Nanobody variants against the chaperone protein EcpD

Target, EcpD: MTRSLYRFTFMPQITRTARRWAALSLCLMSFASTHASASVTLLGNRVIYPAEAREKTLQFTNDDGTPALIQIWLDINNPKSTPENADAPFIASPQIFRMNPHSGQMVRLSFVGQPLPRDRESLFYLNFLQVPAVRQTDSDKNKLLLVVTNRLKVFYRPAGLAGDANHVIDRLSLRQAGNALHVDNPTGYYANVSQAAILSGAKRTVIPQADLIPPFSQASWPVNGEVRQVALRVINDYGVEITRTLSVAR

Starting nanobody, numbered sequentially like the target: QVQLVESGGGLVQAGGSLRLSCAASGRTYIVQVVGWFRRAPGKEREFVATIILIDGSAFYTDSVKGRFTISRDHAKNTVSLQMNSLRPEDTAVYYCAARSLVFFTTRQEEYSYWGQGTRVTVSA

The two are predicted to dock like this:
């Protein structure tokens, strides 16, 4: 009964029974780990700030059954920024707040900096930290330092930019020079490239250096051999990946 | 950019009480957590207590629970440590420390601003 092994894994009830006990243990472990996921979200996974707006309202939602403290700060381009060295020219009101379980909070974001270019987007980052309820007896203090900061792009967007932010991928062009793939972004919008892959027959090879391309800029990605077609994925204003296969010019 | 000044240290007999104070000046609006640390003679600096300023939540090392109370005074930009039932092993230099992130930690390297310390001596 119990046993056994199998043979493989065995056909007997023993192998099925042992698998059920192992599955129950794995389910319990998996169930426990789902309680560690982030439960506060910002509506949308990026911020589009119209340059002409006096403010932009952000909607935070606590979908968890426990209260949380939220702390917001903005930086220009420092992934390791803190509230103390935050340097983006925005004020978030409130910057720190408590959220009851299953509640929402509106945050007003206001640009307070010097004039930015009117022919292109400018990029900043919004960070927010979720702090769960902490008891004195929860003494594993290193785990509190491991709480993941959420980091979202903020696009400061002037009115009247040519074209359409949601169709930037249709304006990108690719050219190969030697072992470099050059990608031109002729638009005033950031091209938020999430993936680029070389297509060669049935073979698909990801380009690990593929990344965001600023307005009116070119990126150069290392490649091996002749590249004829590339599948690009670009994230639009709604956080949706748009995929296109582009031909590479000589 | 944030200056912290401790006060209230001194000599006291075992069983007595002292109240330490930490006054902040400068860019005080960025301070979200204040902690107390101490260094006993011949030992490394250790965590004592911390407070989250926005909601007053306080956390203590086990050896001081029930004897020490950390509190805040928003009007004076001060944090206090009330130390009761003092023991000779509480003899140390006490340091106030501050950080800008809104949750507590016992790790001293996570605190950005430090006072110069105030000496507490508890005689037998």
């Amino acid at each position: 009964m119990t046993r056994s092994l199998y043979r493989f894994t065995f056909m007997p009830q023993i192998t099925r029974t042992a698998r059920r006990w192992a599955a129950l243990s794995l389910c319990l472990m998996s169930f426990a780990s789902t309680h560690a996921s982030a439960s506060v979200t910002l509506l949308g996974n990026r911020v589009i700030y119209p340059a002409e707006a006096r403010e932009k309202t952000l909607q935070f939602t606590n979908d968890d059954g426990t209260p949380a403290l939220i702390q917001i700060w903005l930086d220009i381009n420092n992934p390791k920024s803190t509230p103390e060295n935050a340097d983006a020219p925005f004020i978030a009101s409130p910057q720190i707040f408590r959220m009851n379980p299953h509640s929402g909070q509106m945050v007003r974001l206001s640009f307070v900096g010097q004039p930015l270019p009117r022919d292109r987007e400018s990029l900043f980052y919004l960070n927010f930290l979720q702090v769960p309820a902490v008891r004195q007896t929860d003494s594993d203090k290193n785990k509190l330092l491991l709480v993941v900061t959420n980091r979202l792009k903020v696009f400061y967007r002037p009115a009247g930019l040519a074209g359409d932010a949601n169709h930037v991928i249709d304006r990108l062009s690719l050219r190969q020079a030697g072992n470099a793939l050059h990608v031109d972004n002729p638009t005033g919008y950031y091209a938020n490239v999430s993936q680029a892959a070389i297509l060669s027959g049935a073979k698909r090879t990801v380009i690990p250096q593929a990344d965001l391309i600023p307005p009116f800029s070119q990126a150069s990605w290392p490649v091996n051999g002749e590249v004829r077609q590339v599948a690009l994925r670009v994230i639009n204003d709604y956080g949706v990946e748009i995929t296109r296969t582009l031909s590479v010019a000589r | 950019q944030v200056q912290l000044v401790e006060s209230g240290g001194g000599l006291v007999q075992a069983g007595g009480s002292l109240r330490l104070s930490c006054a902040a000046s400068g860019r005080t609006y960025i301070v979200q957590v204040v902690g107390w640390f101490r260094r006993a003679p011949g030992k490394e600096r250790e965590f004592v207590a911390t407070i989250i300023l926005i909601d007053g939540s306080a956390f203590y090392t086990d050896s001081v629970k029930g004897r020490f109370t950390i509190s805040r005074d928003h009007a004076k930009n001060t944090v206090s440590l009330q130390m009761n039932s003092l023991r000779p092993e509480d003899t140390a230099v006490y340091y106030c420390a501050a950080r800008s992130l809104v949750f507590f930690t016992t790790r001293q390297e996570e605190y950005s601003y430090w006072g110069q310390g105030t000496r507490v001596t508890v005689s037998a």

All structures and binding effects described here are computed, and none is measured.

1. What happens with Q to A at position 32, where the binder's CDR1 glutamine rests against target I96? Prediction: Computed affinity rises sharply, and this design becomes the running best. A32 only grazes target Q71 and I96, but binder I52, S100 and V102 gain contacts with target L69, P83 and V131, respectively. Removing a longer polar side chain probably lets the neighbouring loops settle closer.

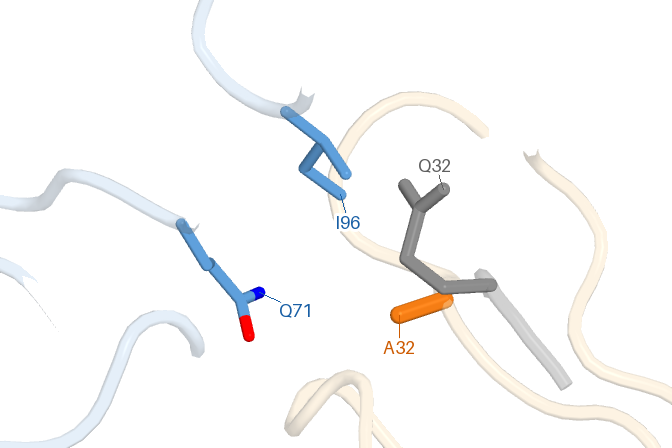
Q to A at position 32 near target Q71 and I96, with the old side chain gray, the new one orange and target residues blue. Throughout, dashed lines are the polar contacts of just the one model drawn; some don't hold up in repeat predictions, and the text doesn't count them.

2. Binder I30 touches target E84, and binder F103 meets target L129, V131 and V147. What follows from I to L at position 30 with F to V at position 103? Prediction: Modelled binding is improved, and both mutations are carried forward. L30 adds target P83, V103 gives up target L129, and binder F104 reaches target K141, while binder S100 leaves P83. Either mutation could be improving the nonpolar fit.

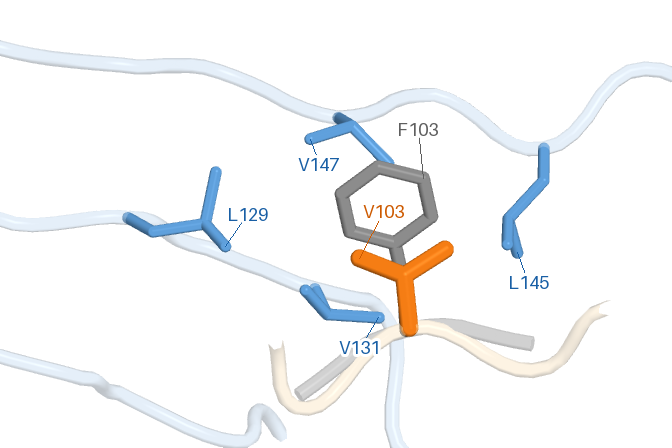
F to V at position 103, with target L129, V131, L145 and V147.

3. Binder Y29 grazes target Q95, while binder V102 sits against target L69, Q71 and V131, with a backbone hydrogen bond to Q71. What about Y to L at position 29 with V to E at position 102? Prediction: Expected affinity falls far below the running best, and no reliable pose emerges. A charge in this largely hydrophobic patch is plausibly costly, though position 29 may also contribute.

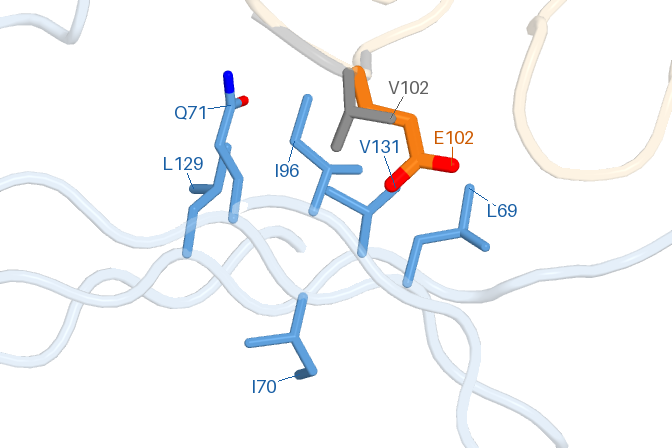
V to E at position 102, laid onto the earlier design's pose near target L69, Q71, I96 and V131.

4. How does the design fare with V to D at position 102, in that same patch, and F to I at position 104, whose ring touches target K141? Prediction: Modelled binding is greatly reduced, and the binder cannot be placed with confidence. Burying aspartate is a likely penalty, but its effect cannot be separated from the loss of the ring.

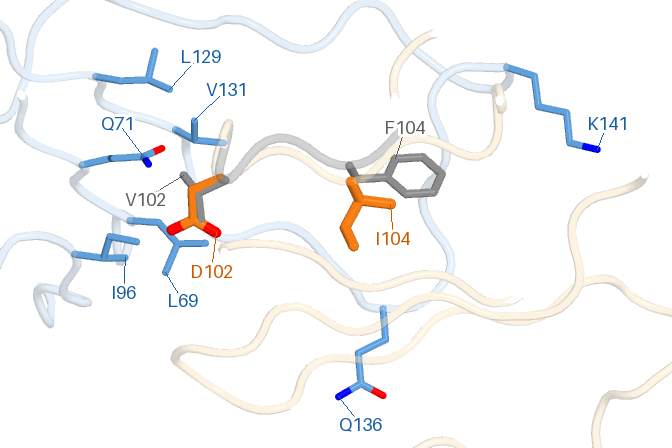
V to D at position 102 and F to I at position 104, with target L69, Q71, V131 and K141.

5. What does Y to I at position 29 do alone, given that the tyrosine only brushes target Q95? Prediction: Computed affinity falls steeply, leaving no dependable pose. So faint a contact does not explain the loss. The aromatic ring may instead support the shape of CDR1.

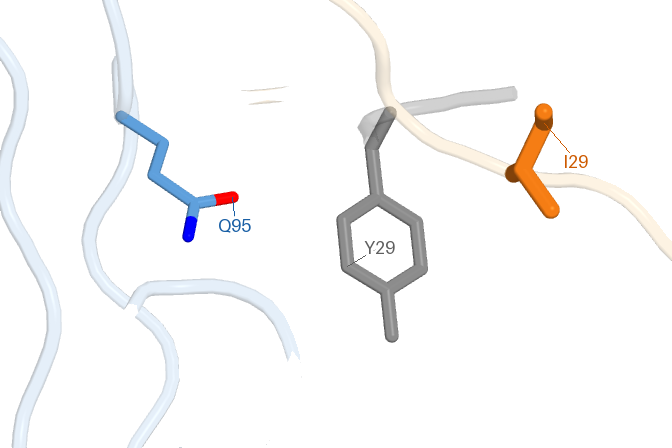
Y to I at position 29, laid onto the earlier design's pose beside target Q95.

6. What comes of V to I at position 102, where the valine lies against target L69, Q71 and V131? Prediction: The running best stays, as modelled binding is reduced. Isoleucine keeps the backbone hydrogen bond and adds target I70 and I96, while binder F104 loses target K141. The extra carbon may crowd a site that valine already fills, so more contact need not mean a better fit.

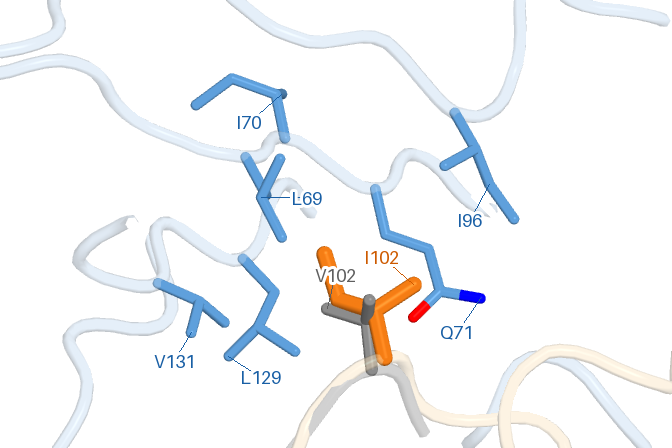
V to I at position 102, with target L69, I70, Q71, I96 and V131.

7. Binder Y29 skims target Q95, and binder L101 leans on target P83. What is the effect of Y to W at position 29 with L to F at position 101? Prediction: Expected binding is essentially unchanged, and neither mutation is kept. W29 still skims Q95, and F101 adds target W73 and T82, but binder L30 and F104 lose target P83 and K141, respectively. Tolerance of tryptophan fits a need for an aromatic ring at position 29.

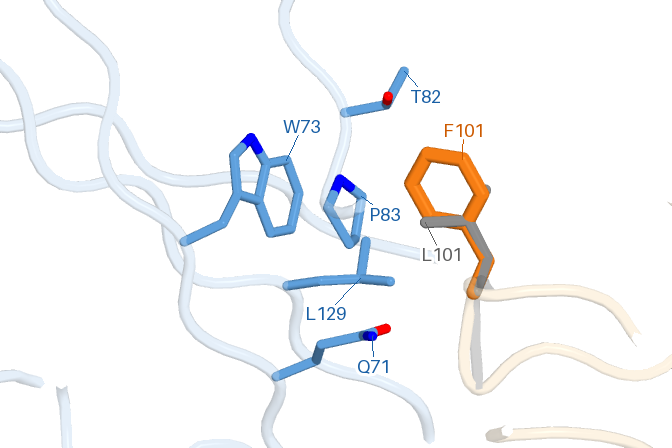
L to F at position 101, with target W73, T82 and P83.

8. What if V to Y at position 102, against target L69, Q71 and V131, accompanies F to R at position 104, against target K141? Prediction: There is a large fall in computed affinity, with no trustworthy pose. Tyrosine is probably too bulky for the valine's site, and arginine may be repelled by the target lysine.

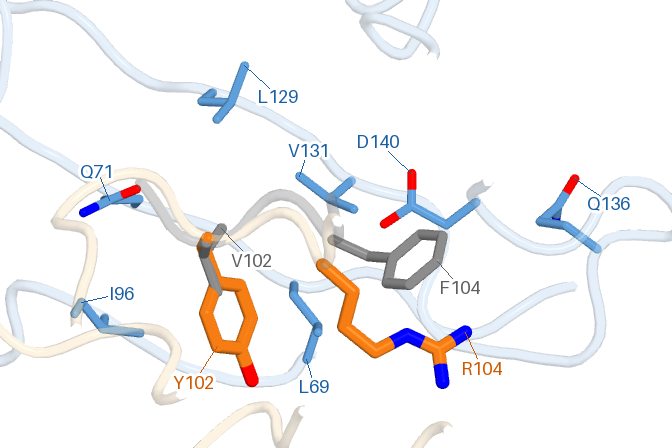
V to Y at position 102 and F to R at position 104, with target L69, Q71, V131, Q136 and D140.

9. Binder V102 contacts target L69, Q71 and V131, and binder V103 contacts target V131 and V147. How do V to I at position 102 and V to F at position 103 combine? Prediction: Modelled affinity falls. I102 adds target I70 and I96, and F103 regains target L129. Binder S100 and L101 pick up target P83 and W73, respectively, while binder F104 loses target K141. Isoleucine was unfavorable alone and may account for this result too.

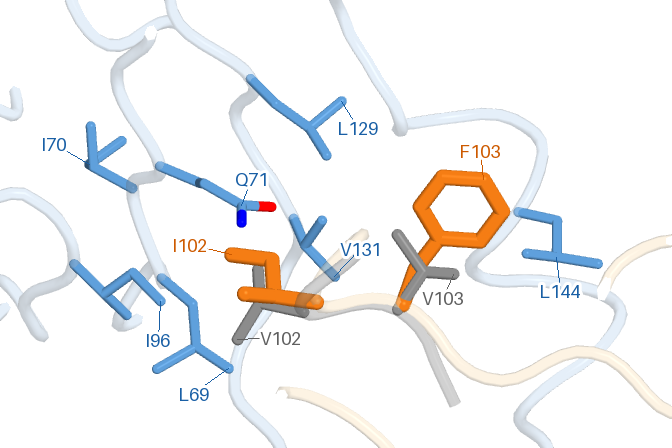
V to I at position 102 and V to F at position 103, with target L69, I70, Q71, L129 and V131.

10. What does L to F at position 101 do by itself, where the leucine touches target P83? Prediction: Computed binding is about the same, so leucine stays. The ring extends to target W73 and T82, while binder F104 loses target K141. Leucine apparently supplies enough nonpolar surface already. The similar result in design 7 suggests that its tryptophan was close to neutral.

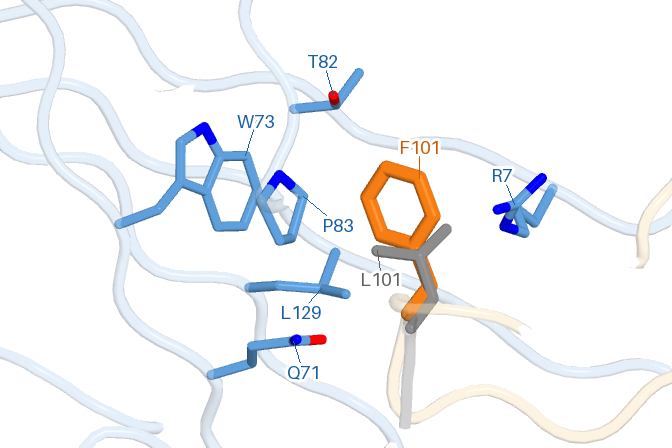
L to F at position 101, with target Q71, W73, T82 and P83.

11. In CDR2, binder I54 meets target L69 and I96, and binder D55 also touches L69. What results from I to V at position 54 with D to E at position 55? Prediction: Expected affinity holds roughly level, and the running best stands. V54 adds target F97, E55 forms a salt bridge with target R98, and binder V102 reaches target I96, while binder F104 loses target K141. The bridge may only repay the cost of stripping water from its charges.

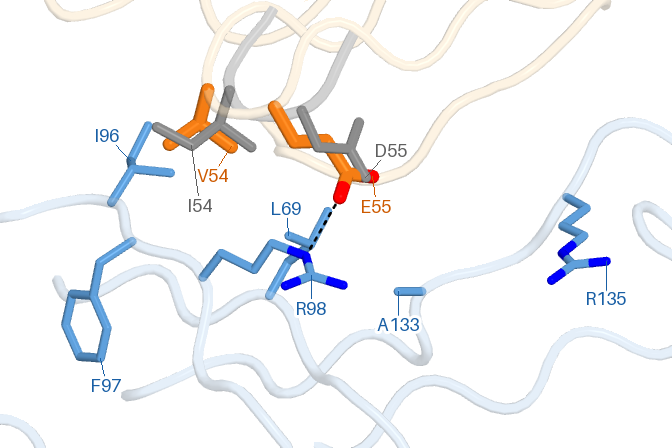
I to V at position 54 and D to E at position 55, with target L69, I96, F97 and R98.

12. What if I to V at position 54, beside target L69 and I96, is paired with S to A at position 57, which grazes target V134 and R135? Prediction: Computed affinity rises, making this the running best. V54 again adds target F97, and A57 grazes only V134. Binder F59 gains target R135 and binder V102 gains target I96, while binder F104 loses target K141. The contrast with design 11 hints that alanine helps, perhaps by removing a poorly satisfied hydroxyl, but neither mutation is tested alone.

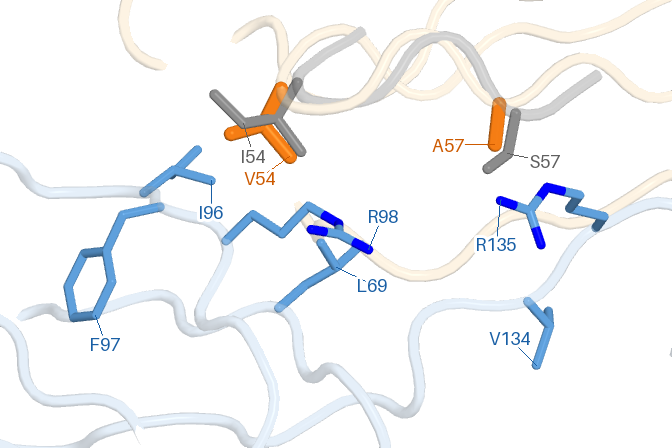
I to V at position 54 and S to A at position 57, with target L69, I96, F97, V134 and R135.

13. Binder I52 rests on target L69, and binder Y113 both touches and hydrogen bonds to target E84. What follows from I to V at position 52 with Y to F at position 113? Prediction: Modelled binding is effectively unchanged, and the pair is not kept. V52 scarcely reaches L69, and F113 stays against E84 without the hydrogen bond. Neither weakened contact seems essential.

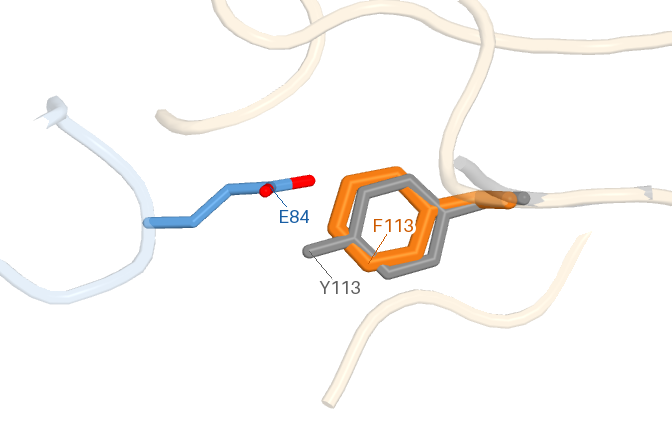
Y to F at position 113, beside target E84.

14. Binder S100 has a backbone hydrogen bond to target Q71 and touches target E84, to which binder S112 hydrogen bonds. What about S to L at position 100 with S to N at position 112? Prediction: Expected affinity hardly moves, so both serines remain. L100 preserves both contacts, while N112 only brushes E84. A backbone bond can survive a side chain swap, and water may replace the lost serine bond.

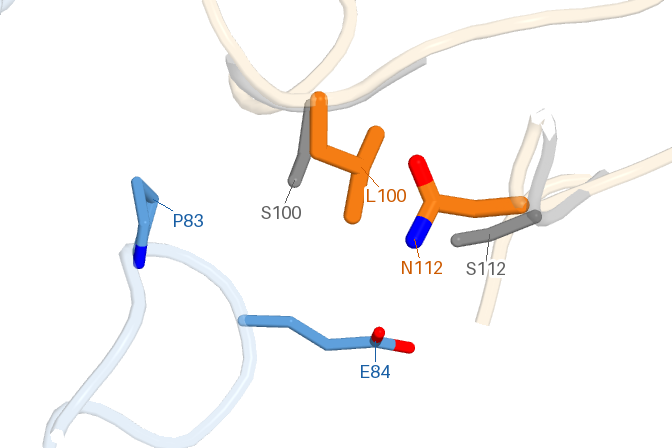
S to L at position 100 and S to N at position 112, with target P83 and E84.

15. Binder V102 now lies among target L69, Q71, I96 and V131, and binder V103 against target V147. What does V to T at both positions 102 and 103 do? Prediction: Computed binding is greatly reduced. T102 retains only target Q71, backbone bond included, while T103 touches target V131 and V147. Threonine is close to valine in size, so polarity on a hydrophobic surface is the likely cause, though each position's share is unknown.

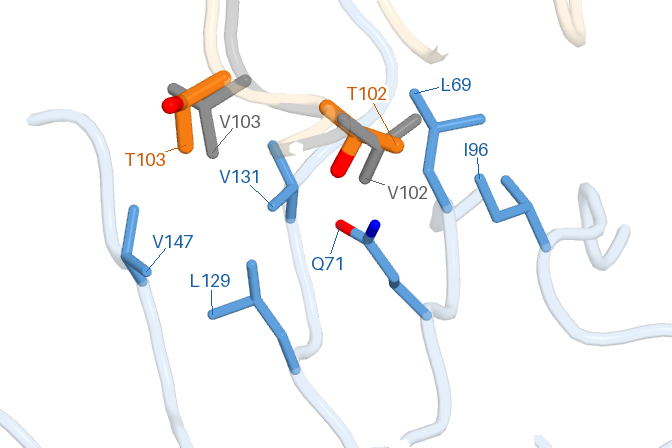
V to T at positions 102 and 103, with target L69, Q71, I96, V131 and V147.

16. How does the design respond to L to A at position 101, against target P83, with V to L at position 103, against target V147? Prediction: Relative to the running best, modelled affinity falls. A101 leaves P83 and merely grazes target Q71, while L103 adds target V131. Binder L30 and V102 lose target P83 and I96, respectively, and binder Y60 loses its backbone hydrogen bond to target Q136. Lost bulk at 101 or added bulk at 103 may shift how the binder sits.

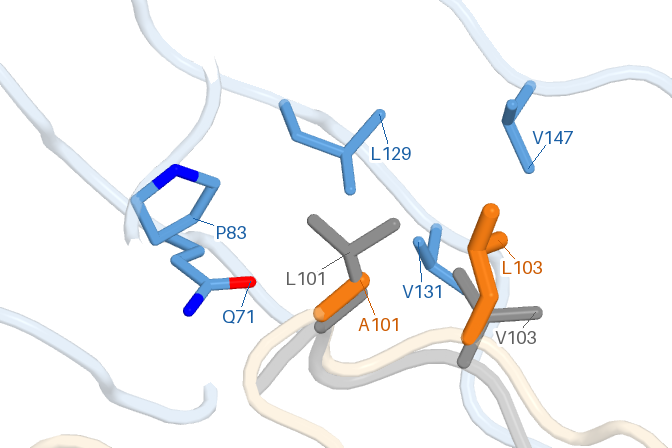
L to A at position 101 and V to L at position 103, with target Q71, P83, V131 and V147.

The best overall is design 12, with predicted binding far stronger than the start. It carries I to L at position 30, Q to A at position 32, I to V at position 54, S to A at position 57 and F to V at position 103.

Its sequence: QVQLVESGGGLVQAGGSLRLSCAASGRTYLVAVVGWFRRAPGKEREFVATIILVDGAAFYTDSVKGRFTISRDHAKNTVSLQMNSLRPEDTAVYYCAARSLVVFTTRQEEYSYWGQGTRVTVSA

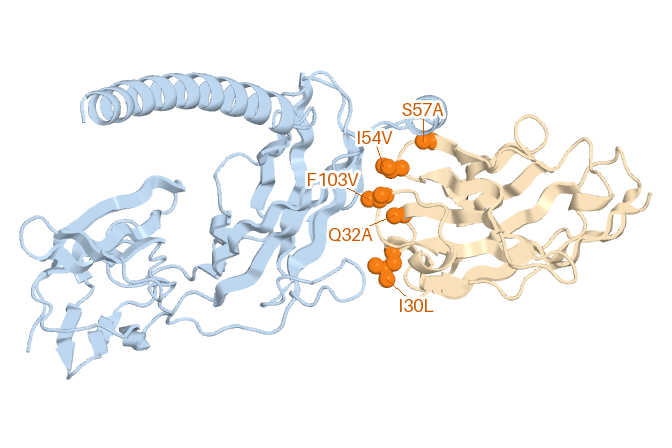
The final complex, with the target pale blue, the binder pale orange and side chains that differ from the start as orange spheres.

What does EcpD want from a binder? The predictions favor compact nonpolar side chains against target L69, I96, V131 and V147. Binder V102 is central, with its backbone bonded to target Q71, and every design replacing it fares worse. Around it, the favored binder has alanine at 32, an aromatic ring at 29, and leucine or phenylalanine at 101 against target P83. Binder L30 with V103, and V54 with A57, are supported as pairs. Binder F59, Y60 and K65 meet the target around Q136, though their importance is untested.

The predictions argue against charge, polarity or extra bulk at binder position 102, glutamine at 32, and aliphatic residues at 29. An added salt bridge to target R98 brings no evident gain, and either hydrogen bond to target E84 appears dispensable.